Student: The target is Cyclin N-terminal domain-containing protein, from Opisthokonta.

Target sequence: MNHSPSSHRLRSFLSLSIPDTFTVDRICRCIYRGQLSLYTIFTAKHIYDKALQRINFDETLKHHRKLVENHYLVFISCVIIASKVYMDLSYTNISWTEICHFPVVHLNRTERLVLRIIDYDVIVPFPILEQISISYGCSRKHQKKNEERCGVFRRFFSRILSPFMCMS

Starting binder: PFNDERVRRILAALGGLSDERIEEVVKVVKKAAASRDVEEVRRVLRKELGKDPDLSEEKIKRAIRYIVLYLENMD

The two are predicted to dock like this:
């Protein structure tokens, strides 16, 4: 199994919300196959966490608790939503079946349910994306002896994420 | 069924549109959505939002994607 430094950090990031390591590994493989940006994944995780919060704390939505037991399907649906709103070129839902190895009918249904659960609130405020980006970069920084640490690492990370900093 | 309030919130989330302008755009979207032709909705929205000097091309693209996402998934 190929474990680049970003692969370990990505797994740690996803594990904050998804307890099953097998599911996290499946999601990571989809991210690589789909060539998905970190920006898309940060957005998707925020949408995912919002949906979980709504299901757990809104009594009118608690009947959706069974849906969240399929963490893989729900998270991939959040990735699909994020890609459709934020990317210039997004895959079709049929193309997503090839990336995630899941039937399109289930992807379509789950996409619709997630949108309904979050009341179509798919825009991620810039302060939240900044917090996610910093937290993700901090996980990399505990490995500071890798490459140039400190300020150089922060400047590098900021340049990678600068486009989405303008999107809030 | 088409939900005017949902589309209002989408347009408000962009920033840069007055409440009056948002209402005008909601009416245009509602009329275009009646055709059930997503490409017609995209064309109409691009033309209508292109009238607003405070909206960047990126905001216009995002608004269209967001409204189309809603229209493709509404019950």

Tutor: Every structure and change in binding here is a prediction, not a measurement.

Student: What does Arg9→His do to the binder?

Tutor: Predicted affinity decreases sharply, so the starting design stays. Arg9, on the binder's helix 1, forms a salt bridge with target Asp119, while the histidine variant cannot be placed reliably on the target. Histidine is shorter and mostly uncharged, so it probably cannot sustain that pairing.

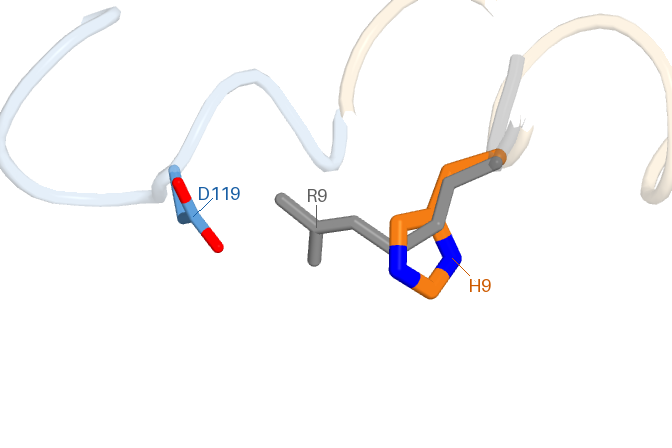
Arg9→His is laid onto the earlier pose near target Asp119, with the old side chain gray, the new one orange and the target residue blue. Dashes in these pictures mark polar contacts in a single prediction; the description keeps to bonds found in a majority of the models.

Student: And Arg6→Ile, on the same helix?

Tutor: It ranks far better and becomes the incumbent, the design that further mutations build on. Arginine's salt bridge and hydrogen bond to target Asp119 disappear, but isoleucine still rests against target Tyr120. Binder Arg9, Arg65 and Tyr66 gain hydrogen bonds to the target backbone at Asp119, Met87 and Val122, respectively. A nonpolar side chain may suit the aromatic ring while leaving the aspartate to Arg9.

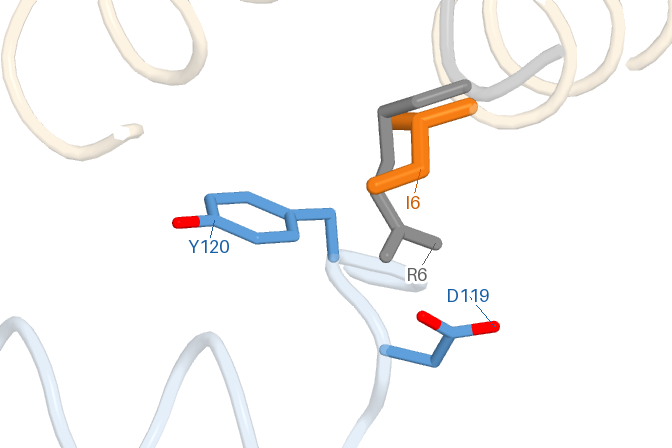
Arg6→Ile is shown with target Asp119 and Tyr120.

Student: What about Ile6→Val + Glu58→Asp + Tyr66→Arg + Tyr70→His?

Tutor: The combination underperforms badly in silico and is dropped. In the incumbent, Ile6 and both helix 4 tyrosines lie against target Tyr120, while Glu58 has no lasting contact. Disturbing that cluster may be costly, but the variant has no dependable pose, and this step cannot single out a mutation.

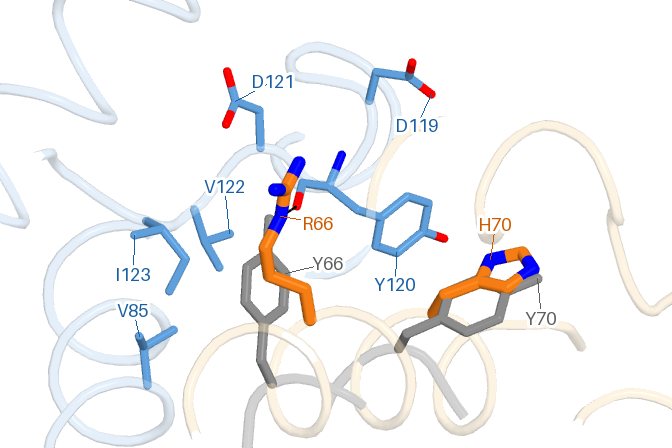
Tyr66→Arg + Tyr70→His appear with target Val85 and Asp119 through Ile123.

Student: How does Ala13→Met + Arg62→Met + Arg65→Lys + Tyr70→Phe fare?

Tutor: It ranks far worse, with no convincing bound arrangement. The incumbent's Arg65 pairs with target Asp88 and hydrogen-bonds to the target backbone at Val85 and Met87, a network lysine might struggle to reproduce. But binder Ala13 also touches target Ile123, Arg62 meets target Val85 and Tyr86, and Tyr70 meets target Tyr120, so the cause is unresolved.

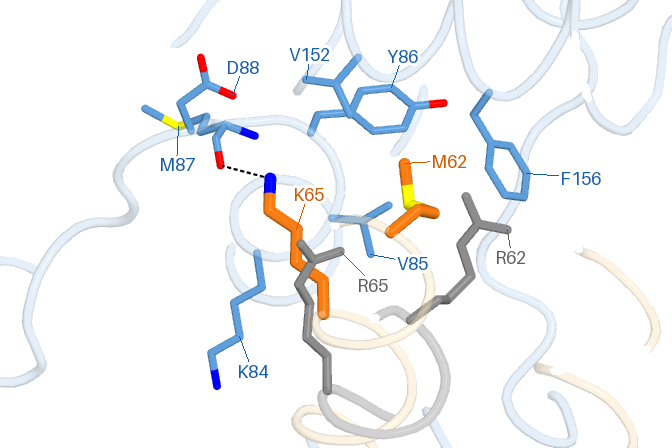
Arg65→Lys + Arg62→Met are drawn with target residues including Lys84 through Asp88.

Student: What happens with Lys61→Thr?

Tutor: This is expected to hurt, and it is not kept. Lys61, on binder helix 4, only grazes target Asp88. Threonine finds no steady partner, and binder Arg65 loses its packing against target Lys84. Even a loosely placed positive charge may be useful near the aspartate.

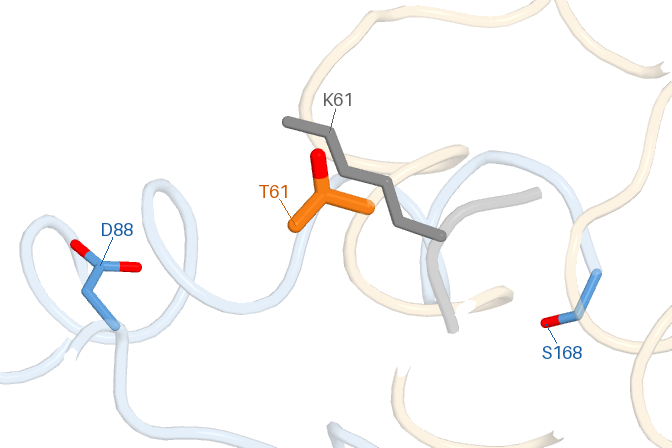
Lys61→Thr is shown with target Asp88 and Ser168.

Student: And Tyr66→Arg by itself?

Tutor: Predicted affinity is about unchanged, so tyrosine stays. It hydrogen-bonds to the target backbone at Tyr120 and Val122 and lies against those residues and Ile123. Arginine instead touches target Val85 and Ile123, while binder Ala13 and Arg62 lose packing. The contacts do not readily explain why this costs so little, but this mutation alone cannot account for the large drop in the earlier combination.

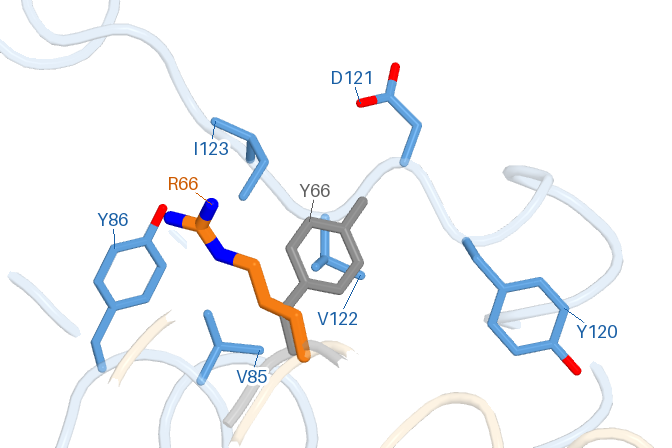
Tyr66→Arg appears among target Val85, Tyr86 and Tyr120 through Ile123.

Student: What comes of Ala13→Asn?

Tutor: It outperforms the incumbent in silico and replaces it. Alanine, on binder helix 1, sits against target Ile123, whereas asparagine only brushes it. An amide offers hydrogen bonding that a methyl group cannot, but no new bond appears at this step, so the contacts leave the gain unexplained.

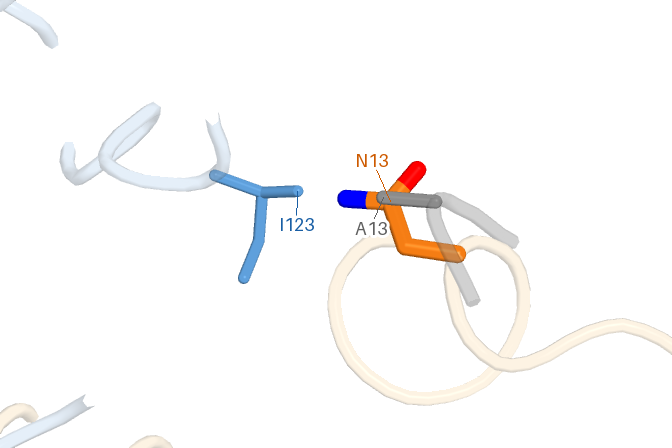
Ala13→Asn is drawn beside target Ile123.

Student: How about Asn73→Met?

Tutor: That is expected to hurt greatly, and it is discarded. Asn73, at the end of binder helix 4, nestles against target Leu115 and Tyr120, and its backbone hydrogen-bonds to target Arg112 and Tyr120. With methionine, the binder's placement becomes uncertain. The longer side chain may not fit where the backbone comes so close to the target.

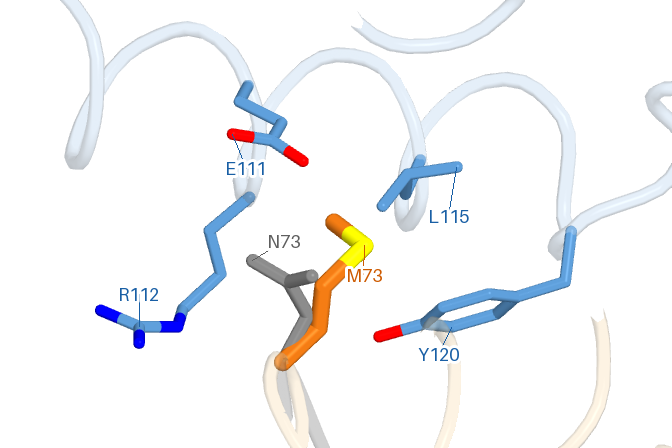
Asn73→Met is overlaid on the earlier pose with target Glu111, Arg112, Leu115 and Tyr120.

Student: What does Tyr66→Glu do?

Tutor: Predicted affinity decreases, and the incumbent stands. Of tyrosine's contacts, glutamate retains only the packing with target Ile123, and binder Asn73 stops packing against target Tyr120. Binder Arg9 gains contacts and Lys61 forms a salt bridge with target Asp88, without making up the difference. Since arginine is tolerated here, the trouble may be a shorter, negative side chain on a nonpolar patch bordered by aspartates.

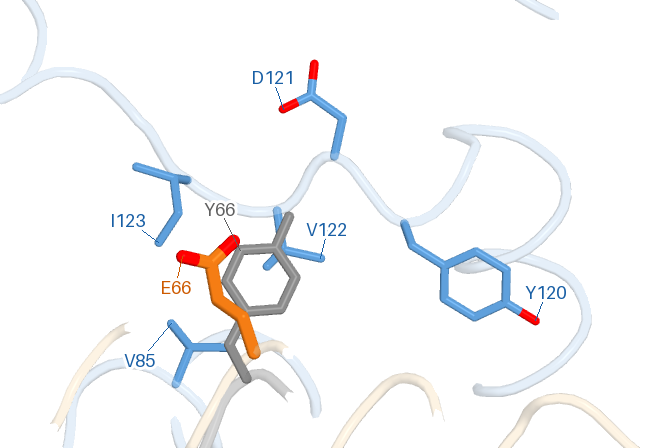
Tyr66→Glu is shown with target Val85 and Tyr120 through Ile123.

Student: And Asp54→Gly?

Tutor: It ranks about the same and is not carried forward. This position lies in a binder loop, and neither residue holds a contact with the target, which fits the lack of effect.

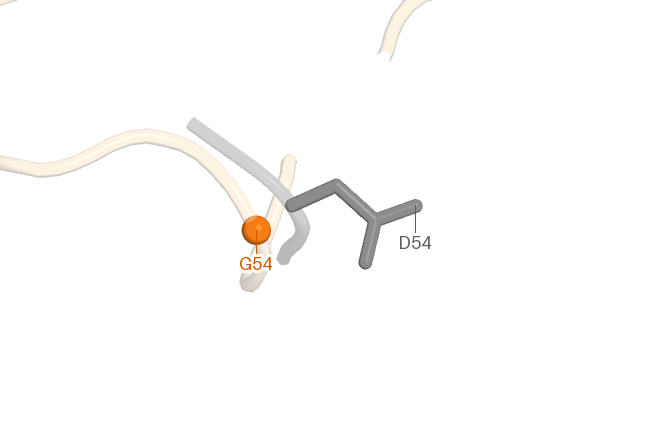
Asp54→Gly is shown with no target residue near enough to draw.

Student: What is the result of Leu55→Val + Arg62→Ile + Val68→Ile + Asn73→Thr?

Tutor: Predicted affinity increases, and all four mutations enter the incumbent. Binder positions 55 and 68 have no steady target contact before or after. Ile62 keeps arginine's contact with target Tyr86 and trades target Val85 for Phe164, a plausible setting for a nonpolar side chain. Thr73 fits against target Arg112 and Leu115, bonds through its backbone to target Arg116 and Tyr120, and adds a side-chain hydrogen bond to that tyrosine. This step alone cannot divide the credit.

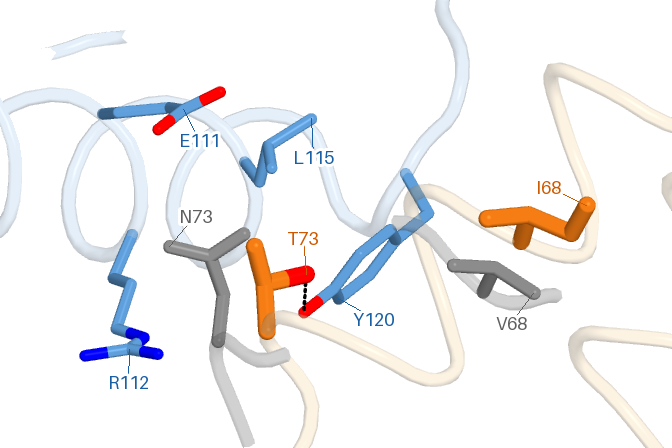
Asn73→Thr + Val68→Ile appear with target Glu111, Arg112, Leu115 and Tyr120.

Student: And Arg9→Val + Lys61→Val + Ile62→Lys + Leu69→Ile?

Tutor: This set ranks far worse, with no trustworthy pose. It removes Arg9's salt bridge to target Asp119 and the positive charge near target Asp88, puts a charge where Ile62 meets target Tyr86 and Phe164, and reshapes the side chain touching target Leu115. Losing Arg9 is a reasonable suspect given the histidine result, but any of the four could contribute.

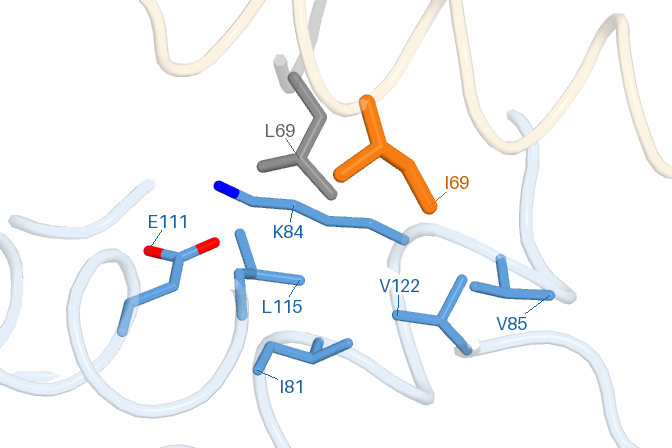
Leu69→Ile is drawn with target residues including Ile81, Val85, Leu115 and Val122.

Student: What if Thr73→Asn restores the original residue there?

Tutor: The reversal underperforms in silico, so threonine stays. Asparagine still touches target Arg112 and Leu115, but it lacks the side-chain hydrogen bond to target Tyr120, and one backbone bond shifts from target Arg116 to Arg112. This isolates a contribution from Thr73, plausibly through its compact shape and well-placed hydroxyl.

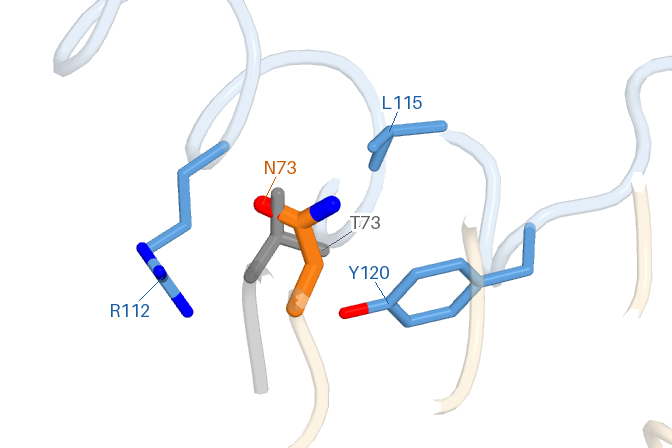
Thr73→Asn is shown with target Arg112, Leu115 and Tyr120.

Student: How does Ile10→Met compare?

Tutor: It is expected to help and joins the incumbent. Isoleucine, on binder helix 1, has no stable target contact, while methionine reaches target Ile123. Binder Arg9 gains packing and a salt bridge with target Asp121, and binder Asn13 hydrogen-bonds to the same aspartate, although Tyr66 loses its bond to the target backbone at Val122. The longer, flexible side chain may help seat the helix along this target loop.

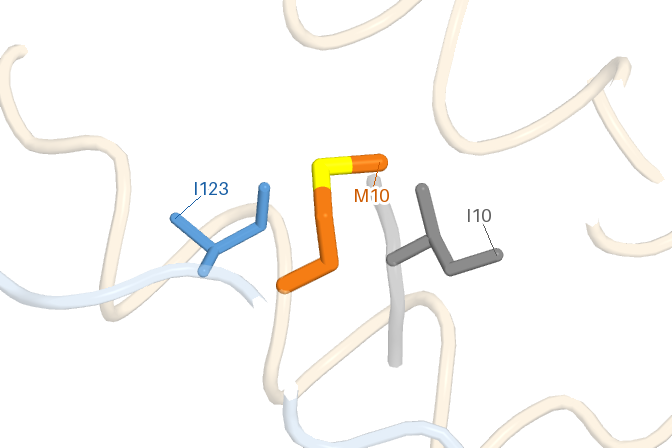
Ile10→Met is drawn beside target Ile123.

Student: What about Arg9→Phe?

Tutor: Predicted affinity decreases steeply, so arginine remains. Phenylalanine still touches target Asp121, but the salt bridges to both aspartates and the hydrogen bond to the target backbone at Asp119 are gone. Binder Asn13 also loses its bonds to target Asp121 and Ile123 and its packing with target Pro125. Bulk apparently cannot replace charge and hydrogen bonding at this acidic loop.

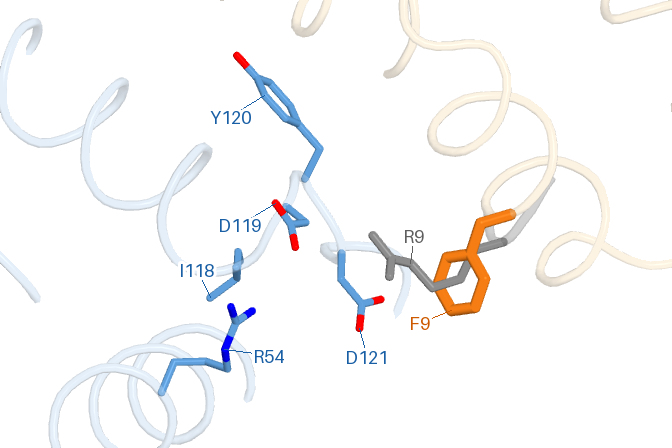
Arg9→Phe appears with target Arg54 and Ile118 through Asp121.

Student: And Tyr66→Met?

Tutor: It ranks roughly level with the incumbent, which is retained. Methionine gives up tyrosine's contacts with target Tyr120, keeps target Val122 and Ile123, and adds target Val85. Binder Met10 shifts from target Ile123 to Tyr120, and Arg9 lets go of target Asp121. Both tolerated replacements, methionine and arginine, span target Val85 and Ile123, which suggests that packing across this patch can substitute for the ring.

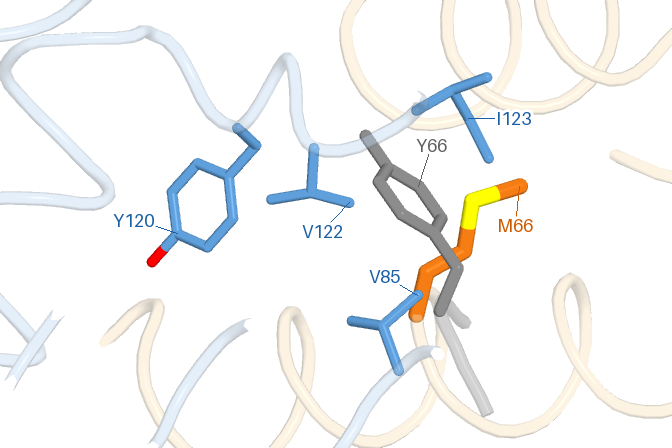
Tyr66→Met is shown with target Val85, Tyr120, Val122 and Ile123.

Student: Which design is best overall?

Tutor: The one carrying Arg6→Ile + Ile10→Met + Ala13→Asn + Leu55→Val + Arg62→Ile + Val68→Ile + Asn73→Thr. It ranks far better than the start, and its interface is predicted with confidence.

Final binder: PFNDEIVRRMLANLGGLSDERIEEVVKVVKKAAASRDVEEVRRVLRKELGKDPDVSEEKIKIAIRYIILYLETMD

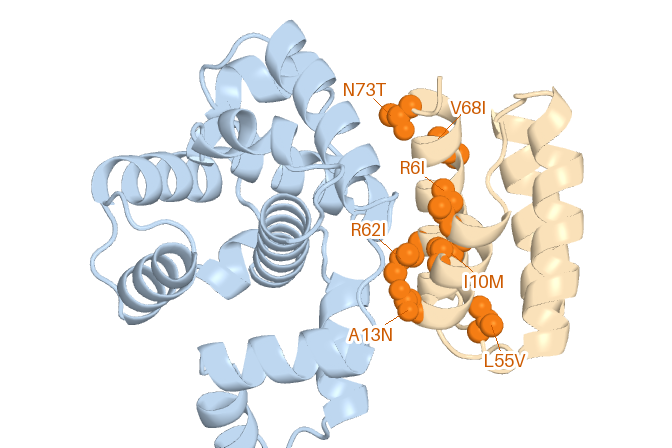
The final complex shows the target in pale blue and the binder in pale orange, with side chains that differ from the start as orange spheres.

Student: So what does this target want from a binder?

Tutor: The predictions favor helices 1 and 4 gripping the target loop from Asp119 to Pro125. On binder helix 1, that means arginine at 9 for target Asp119 and Asp121, nonpolar Ile6 and Met10 for target Tyr120 and Ile123, and Asn13 for hydrogen bonds along the loop.

On binder helix 4, they favor a positive Lys61 near target Asp88 and a small, hydroxyl-bearing Thr73 beside target Tyr120. Position 66 accepts tyrosine, methionine or arginine, all long enough to cover nonpolar surface. Arg65 bonds to the target backbone and Asp88, while Ile62, Leu69 and Tyr70 cover target Tyr86, Leu115 and Tyr120, respectively, though none of these four is tested alone.

The changes to avoid, by these predictions, are replacing Arg9, trading Lys61 for threonine, putting glutamate at 66, and putting a long side chain such as methionine at 73.